User: One phenylalanine, in a loop of my target, is touched by residues from two helices of my 74-residue minibinder. The target is a bacterial TfoX N-terminal domain-containing protein.

Target sequence: MASLRVSEGFKSFVLDQLAAVDDLAPKAMFGGVGLYCEGLFFGIIAGDVLHLKADDTNRPDYERAGATPFRPYADRAGTMQYYAVPIAVLESEPELIAWVRKAVAAAERAASAASGRKRRARGRKPPRSRTSH

Starting binder: RRWYEDFLDRVTFPSDEQEREFRQLAEKMESMSPRISKEEIDASFIEVILQYDFTDEEIEALNELYDAVVSAQQ

Here is the predicted structure of the unmutated complex.
Amino acid sequence: MASLRVSEGFKSFVLDQLAAVDDLAPKAMFGGVGLYCEGLFFGIIAGDVLHLKADDTNRPDYERAGATPFRPYADRAGTMQYYAVPIAVLESEPELIAWVRKAVAAAERAASAASGRKRRARGRKPPRSRTSH
Amino acid sequence: RRWYEDFLDRVTFPSDEQEREFRQLAEKMESMSPRISKEEIDASFIEVILQYDFTDEEIEALNELYDAVVSAQQ
């Protein structure tokens, strides 16, 4: 039902609000606008909604503000990793910048965790204390 | 070899169930081709990037997959 198109006005508004964020790079993605900082994906604009990455550190800001996670076909329990930014925050450049910096920090934490983990990674097997033959 | 299998070689899903869900979505899109609309492609990829916790390398793979799907429609 809802269109995920991004209006030029909304895209320009968000990017203008974030002009002070160093190394922010917008990229056309999936009919919206992906947002990267220092090569890390931290958010996406779709359907004139800005979604930002969250983890346990910054998720409470969204929950306190009553923001809902993106989940167009939600039938799963679990903790969401992306949240829609409320209009009151979008309208306040200092708050929006602060929330974006927290999203970038969440992306940095996720990137650090990913490089420290491997699929099927196991610690070293402990050697047997004694071998008998 | 299906067009999305190179993507699946580059991605780790948290569970077999999430991988099966992605495969079902990809098979649905394949079955709709070439008649799938750009809006349907866009919505599907937005759902995927927002629903799963991909690494940045995996997001790059997703972008490459999207470009391939869009190019096939033209």

What does the interface look like?

Advisor: Every structure and binding effect here is a computational prediction, not a measurement. That residue is the target's Phe30, contacted by the binder's third and fourth helices. Binder Ile49 also reaches target Phe41, binder Leu50 lies against target Ile44, His51, Phe70 and Tyr82, and binder Asp53 pairs with target Lys53.

User: What happens to binding if we give the binder Gln18Met, Phe45His, Ile49Val and Asn63Lys?

Advisor: Predicted binding gets weaker. Lys63 adds a hydrogen bond to target Tyr36, but the shorter Val49 no longer reaches target Phe41, and His45 offers Phe30 a more polar partner. Poorer hydrophobic packing may be the cost. The starting design stays.

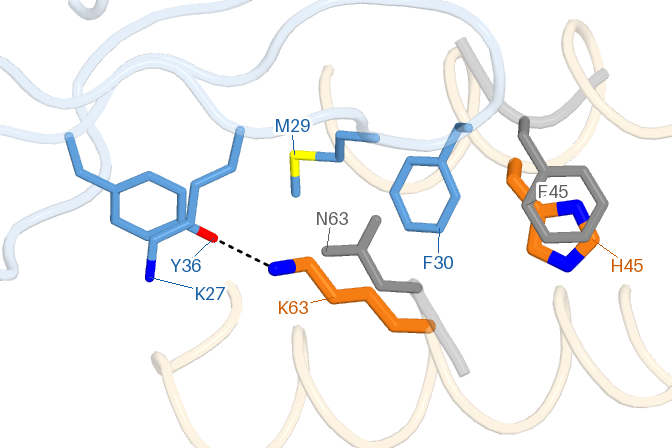
Asn63Lys and Phe45His near target Met29, Phe30 and Tyr36, with old side chains gray, new ones orange and target residues blue. In every panel, a dashed line is a polar contact in that particular model; the description keeps to bonds found in a majority of the models.

User: How do Ile49Leu, Gln51Tyr and Asp56Thr alter recognition of the target?

Advisor: Predicted recognition improves, making this the best design so far. The binder shifts, and Leu49 reaches target Ile44 as well as Phe30 and Phe41. Gln51 had no stable partner, whereas Tyr51 hydrogen-bonds to target Arg71 and rests against Gly78 and Met80. Thr56 keeps the bond to target Phe41's backbone while packing against that residue and Tyr36. All three plausibly bury more surface, though their shares cannot be separated.

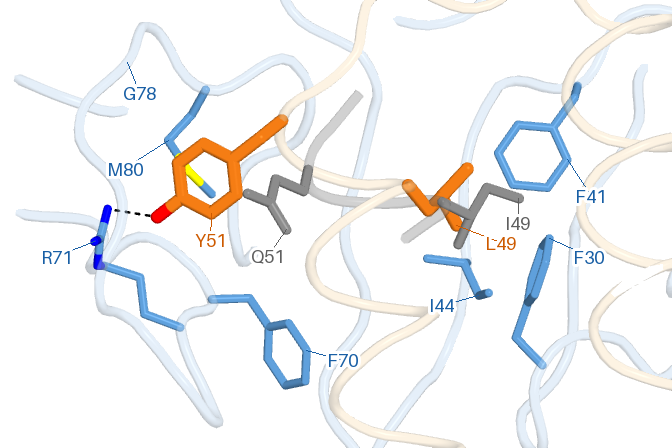
Ile49Leu and Gln51Tyr with target Phe30, Phe41, Ile44, Arg71 and Met80.

User: Building on that, do Ala43Arg, Leu50Asn and Glu60Asp push affinity up or down?

Advisor: Neither direction, the prediction suggests. Asn50 gives up target His51 but adds hydrogen bonds to the backbone of Gln81 and Tyr82, perhaps offsetting lost hydrophobic contact. Asp60 still bonds to target Tyr36. We keep the previous design.

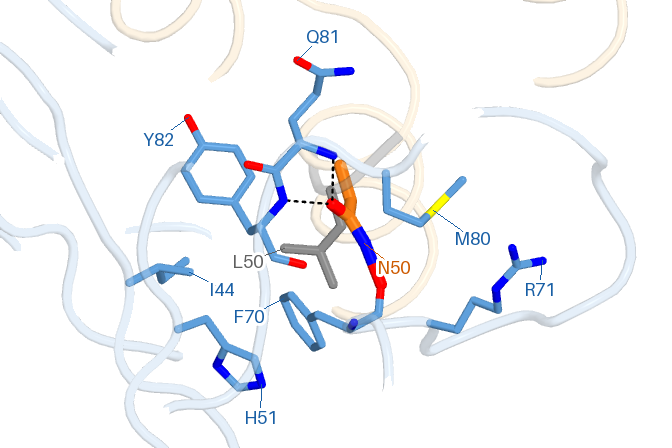
Leu50Asn among target His51, Phe70, Gln81 and Tyr82.

User: Could you help me understand the effect of Phe22Tyr, Leu49Phe and Thr56Leu on recognition?

Advisor: Predicted recognition suffers badly, so none is kept. Leu56 loses both the packing and the backbone hydrogen bond with target Phe41, a plausible cause. Phe49 keeps leucine's partners and adds target Tyr82, though its bulk may fit poorly.

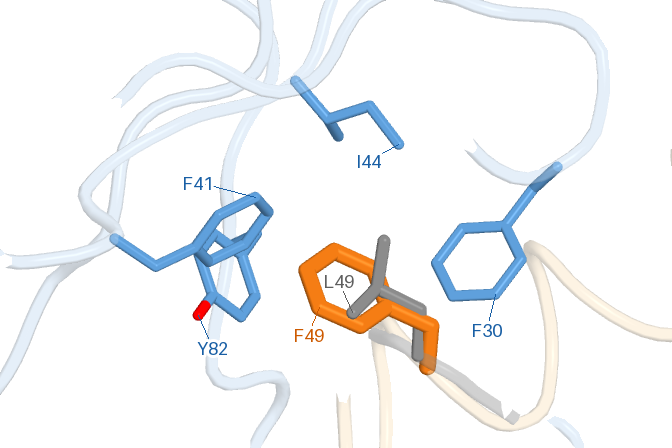
Leu49Phe beside target Phe30, Phe41, Ile44 and Tyr82.

User: Are Glu21Arg, Glu39Ala and Glu47Ala likely to harm binding?

Advisor: No, they are predicted to be neutral, and are not adopted. Position 21 trades a salt bridge with target Arg76 for a like charge nearby, suggesting that bridge contributes little. Glu39 and Glu47 had only peripheral contacts to lose.

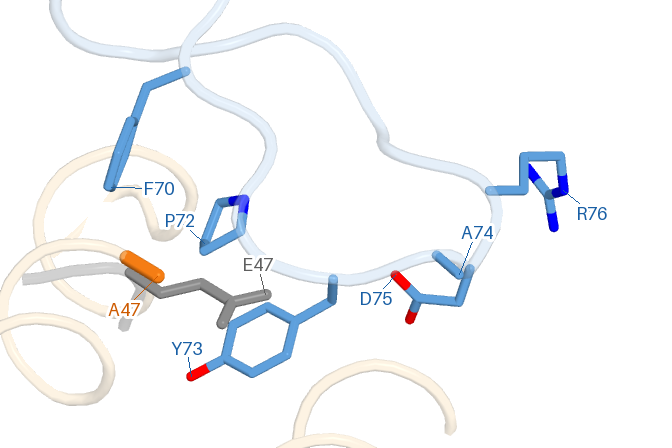
Glu47Ala near target Phe70, Tyr73 and Ala74.

User: What happens if we go with those three plus Lys28Arg?

Advisor: Predicted binding is roughly unchanged, so the design is too. Arg21 and Arg28 only graze target Tyr73, while Ala47 settles against target Phe70. Again the Arg76 bridge seems dispensable.

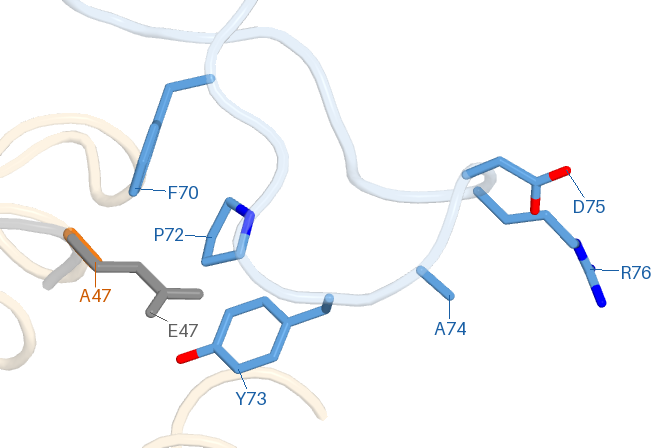
Glu47Ala with target Phe70, Tyr73 and Arg76.

User: How do Asp16Lys, Glu39Leu and Leu49Gln alter recognition?

Advisor: It worsens in the prediction, and the variant is dropped. Gln49 swaps target Ile44 for Tyr82 and puts a polar amide against Phe30 and Phe41, where burying it is probably costly. Leu39 touches target Leu4, and position 16 stays clear of the interface.

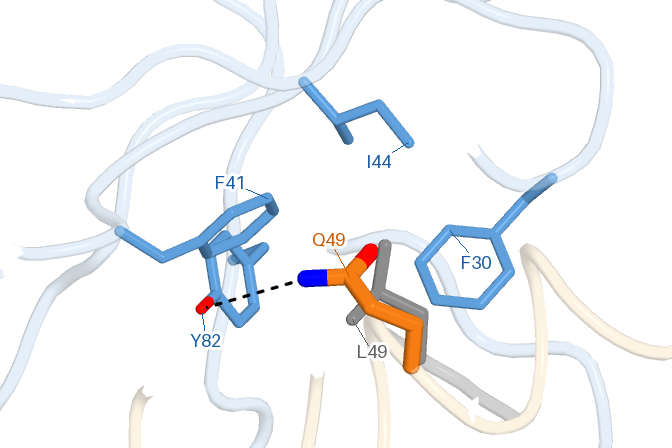
Leu49Gln against target Phe30, Phe41, Ile44 and Tyr82.

User: Would Glu21Gln, Glu47Ala, Tyr51Glu and Thr56Asp move affinity up or down?

Advisor: Down, as modelled, so we leave them out. Glu51 forms a salt bridge with target Arg76 but abandons tyrosine's contacts with Arg71, Gly78 and Met80. Asp56 keeps its backbone bond yet stops packing against target Tyr36 and Phe41. The new charge pair apparently cannot repay those losses.

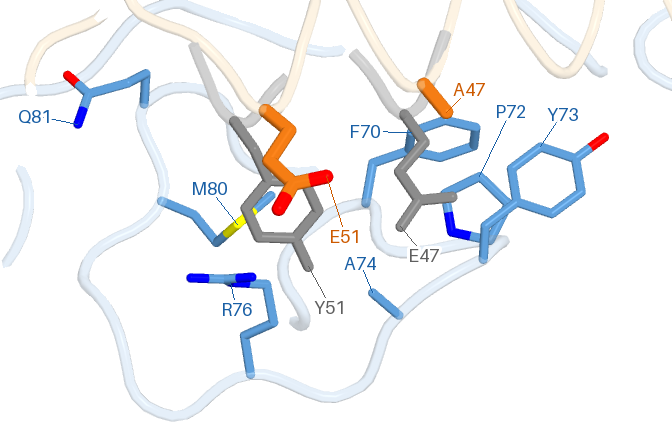
Tyr51Glu and Glu47Ala near target Tyr73, Arg76 and Met80.

User: What do Glu40Pro, Ala43Arg, Leu50Ile and Asp53Leu do to recognition?

Advisor: Predicted recognition is far poorer, and they are discarded. The binder has no reliable placement, so its new contacts cannot be read. Proline may disturb the third helix, and leucine cannot replace Asp53's salt bridge with target Lys53.

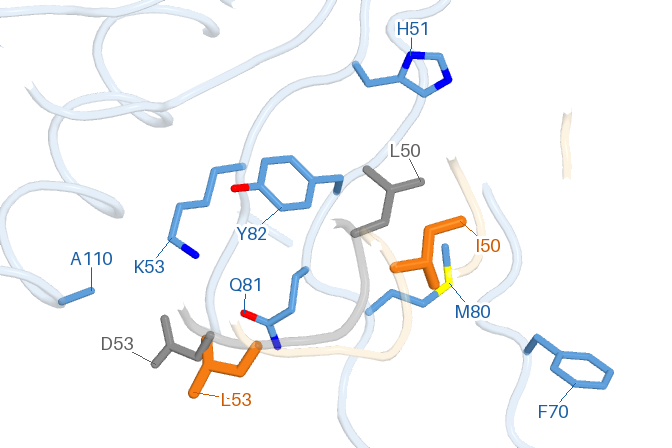
Leu50Ile and Asp53Leu with target His51, Lys53 and Tyr82.

User: Are Glu21Met, Asp42Pro, Leu49Ile and Asn63Met likely to be harmful?

Advisor: Yes, predicted binding drops sharply, so none carries forward. Met63 loses asparagine's hydrogen bond to target Phe30's backbone, and binder Tyr66 loses its bond to neighbouring Gly31. Ile49 misses target Ile44, while Pro42 may distort the helix facing that loop.

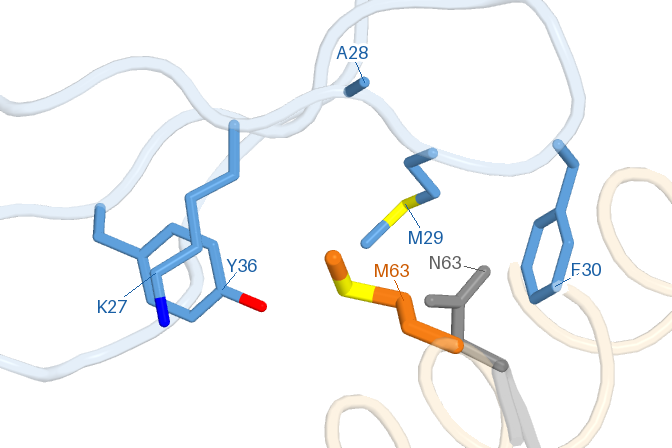
Asn63Met beside target Lys27, Met29 and Phe30.

User: What happens to binding with Tyr51Val, Asp53Val and Leu62Val?

Advisor: It is predicted to get much weaker, so we pass. Val51 merely brushes the target loop that tyrosine lay against, and Val53 cannot pair with target Lys53. Val62 still touches target Phe30, so the first two are the more visible suspects.

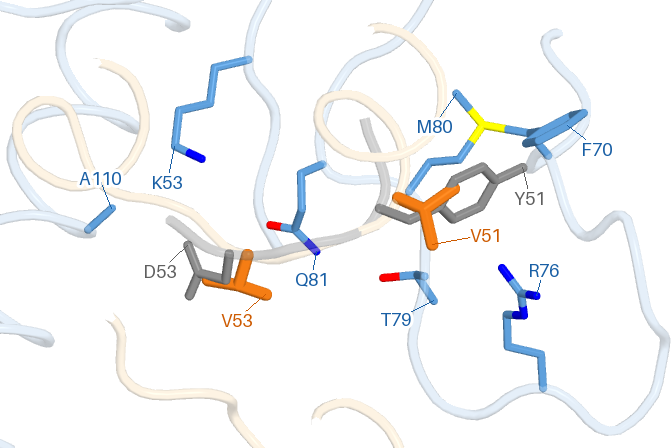
Tyr51Val and Asp53Val near target Lys53, Met80 and Gln81.

User: How do Asp16Glu, Phe45His and Tyr66Ile change recognition?

Advisor: Modelled recognition worsens greatly, and they are set aside. His45 scarcely reaches target Phe30, while Ile66 loses both Phe30 and the hydrogen bond to Gly31's backbone. Removing two aromatic partners probably leaves Phe30 poorly covered.

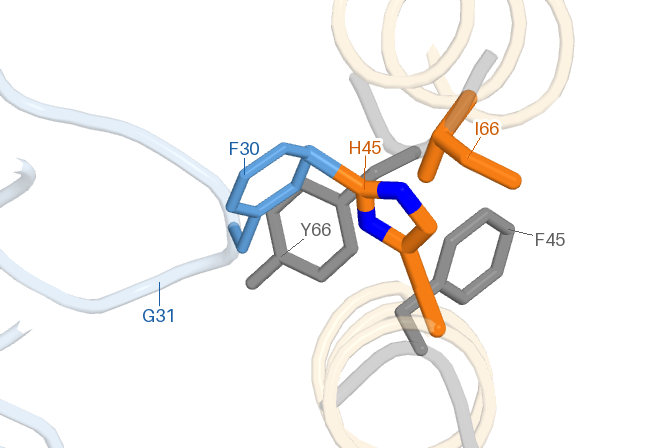
Tyr66Ile and Phe45His around target Phe30 and Gly31.

User: Do Asp42Ser, Ala43Glu, Leu50Phe and Tyr52Asn push affinity up or down?

Advisor: Up, by prediction, and this becomes the best design so far. The binder repositions. Ser42 hydrogen-bonds to target Phe30's backbone, which aspartate only grazed, and Glu43 forms a salt bridge with target Arg71. Phe50 keeps leucine's contacts and adds target Ile44, perhaps filling that aromatic pocket better. Asn52 hardly touches the target. No single mutation can claim the gain.

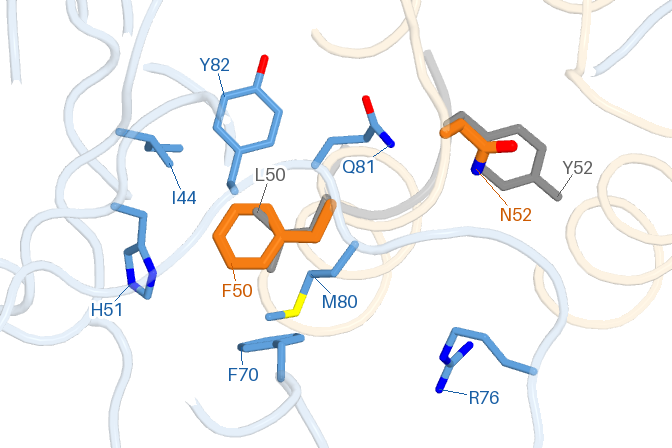
Leu50Phe and Tyr52Asn with target Ile44, His51, Phe70, Gln81 and Tyr82.

User: From there, how do Thr12Ser, Glu39Arg and Tyr51Arg affect recognition?

Advisor: Predicted recognition suffers, so Tyr51 and the others stay. Arg51 loses tyrosine's hydrogen bond, now to target Phe70's backbone, and sits near target Arg76, where repulsion is plausible. Binder Glu17 and Gln18 also lose contact with target Ala77.

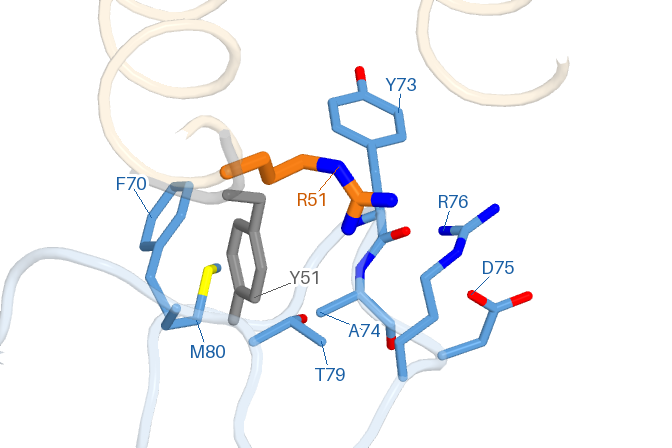
Tyr51Arg near target Phe70, Arg76 and Met80.

User: Are Thr12Asp, Pro14Leu, Glu21Arg and Glu43Arg likely to hurt binding?

Advisor: Yes, the predicted loss is large, and we drop them. Arg43 forfeits the bridge to target Arg71, Arg21 trades target Ala77 for a like charge near Arg76, and Asp12 leaves target Arg128. Earlier variants tolerated each arginine, so the combination or the binder's loop changes may be responsible.

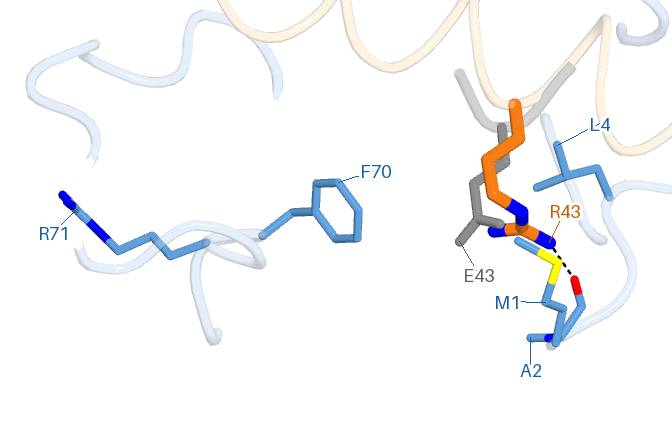
Glu43Arg with target Ala2, Leu4, Phe70 and Arg71.

User: What if we go with Thr12His, Pro14Tyr, Asp16Glu and Glu60Phe?

Advisor: Predicted binding barely changes, so they are not retained. Phe60 exchanges a hydrogen bond to target Tyr36 for packing against Lys27 and Met29, and Tyr14 reaches target Thr79 and Gln81. Gains and losses may cancel.

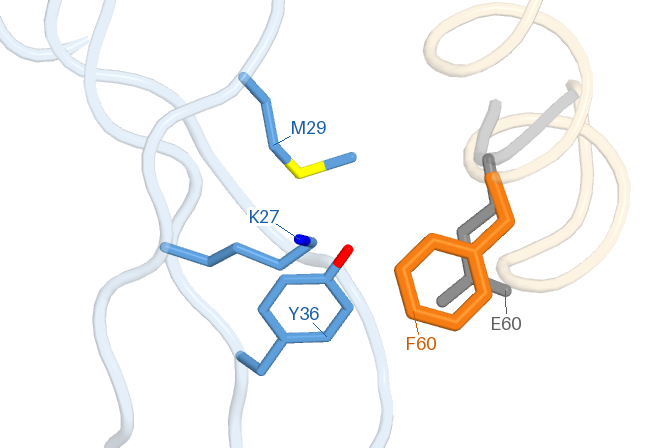
Glu60Phe near target Lys27, Met29 and Tyr36.

User: How do Phe13Pro, Asp16Gln, Glu47Asp and Tyr51Met alter recognition?

Advisor: It is predicted to worsen, so the design stands. Met51 still packs against target Arg76 and Met80 but loses the hydrogen bond to Phe70's backbone. The shorter Asp47 keeps its bridge to target Arg71 and loses Arg76. Either loss could contribute, as could proline reshaping the binder's loop.

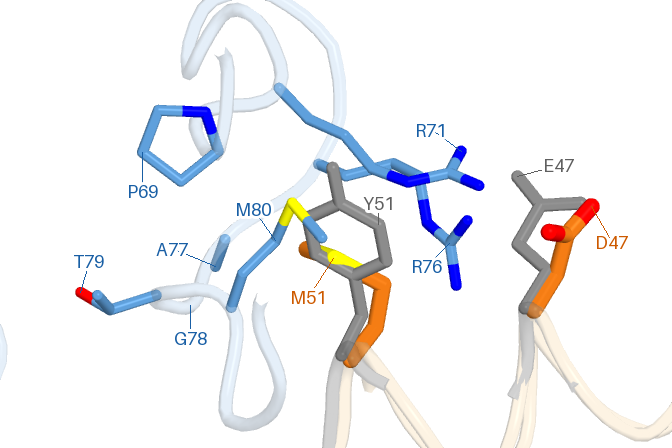
Tyr51Met and Glu47Asp with target Arg71, Arg76 and Met80.

User: Which way do Asp16Pro, Glu43Ala, Ser44Ala and Tyr51Arg push affinity?

Advisor: Down, in the prediction, and none is adopted. Ala43 loses the bridge to target Arg71. Arg51 bonds to target Arg76's backbone but again brings like charges together, suggesting this spot suits tyrosine better.

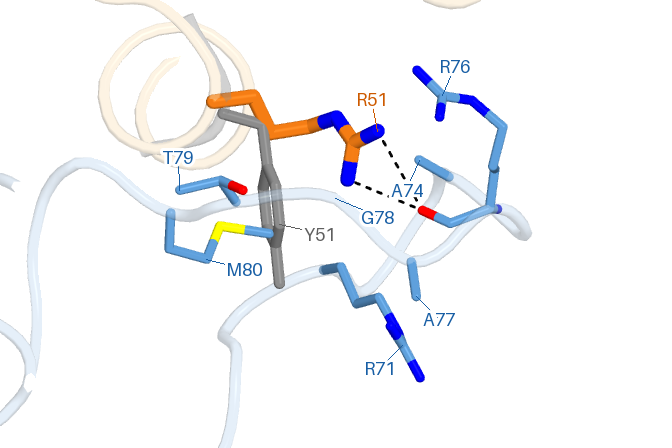
Tyr51Arg beside target Ala74, Arg76 and Met80.

User: What is the effect of Glu43Arg, Glu47Ser and Phe50Met on recognition?

Advisor: Predicted recognition looks essentially the same, so they are not kept. The salt bridges to target Arg71 and Arg76 disappear, Met50 loses target Ile44 and Phe70, and Arg43 bonds to target Ala2's backbone. The contacts do not explain such tolerance, but it suggests those bridges are optional.

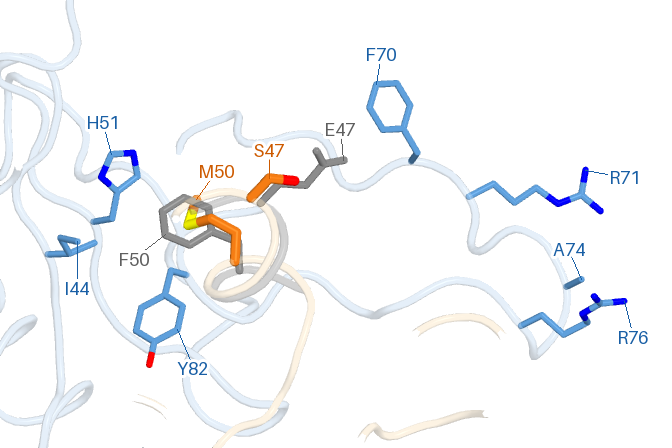
Phe50Met and Glu47Ser with target Ile44, Phe70, Arg71 and Tyr82.

User: Which design is best overall?

Advisor: The one combining Ile49Leu, Gln51Tyr and Asp56Thr with Asp42Ser, Ala43Glu, Leu50Phe and Tyr52Asn. It is predicted to bind far better than the start, with a confidently modelled interface.

Final binder: RRWYEDFLDRVTFPSDEQEREFRQLAEKMESMSPRISKEEISESFIEVLFYNDFTTEEIEALNELYDAVVSAQQ

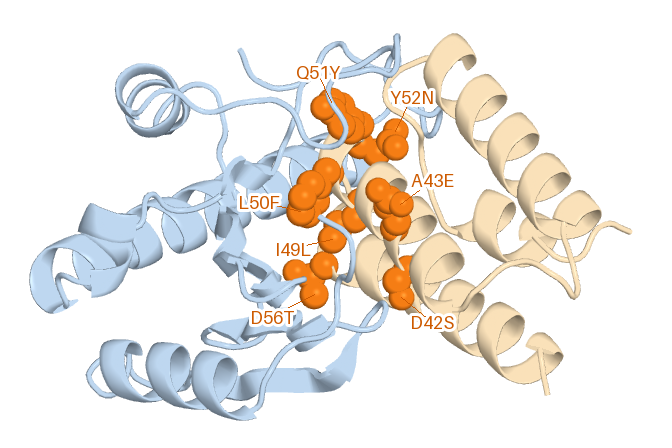
The whole final complex, target pale blue and binder pale orange, with side chains that differ from the start as orange spheres.

User: So what does this target want from a binder?

Advisor: With the caution that mutations always came in groups, the predictions favor enclosing target Phe30 with aromatic Phe45 and Tyr66 and aliphatic Ile46, Leu49, Ile59 and Leu62, while Ser42, Asn63 and Tyr66 hydrogen-bond to that loop's backbone. Leucine suits position 49, spanning target Phe30, Phe41 and Ile44.

They also favor tyrosine at binder position 51 against target Met80, aspartate at 53 facing target Lys53, and a small hydrogen-bonding threonine at 56 beside target Phe41. Phe50 fits among target His51, Phe70 and Tyr82, although variants with asparagine or methionine there hold level. Binder positions 21, 43, 47 and 60 appear more forgiving.

The predictions argue against proline in the third helix, smaller or polar replacements for binder Phe45 and Leu49, losing the ring of Tyr51 or Tyr66, and hydrophobic replacements for Asp53 or Thr56.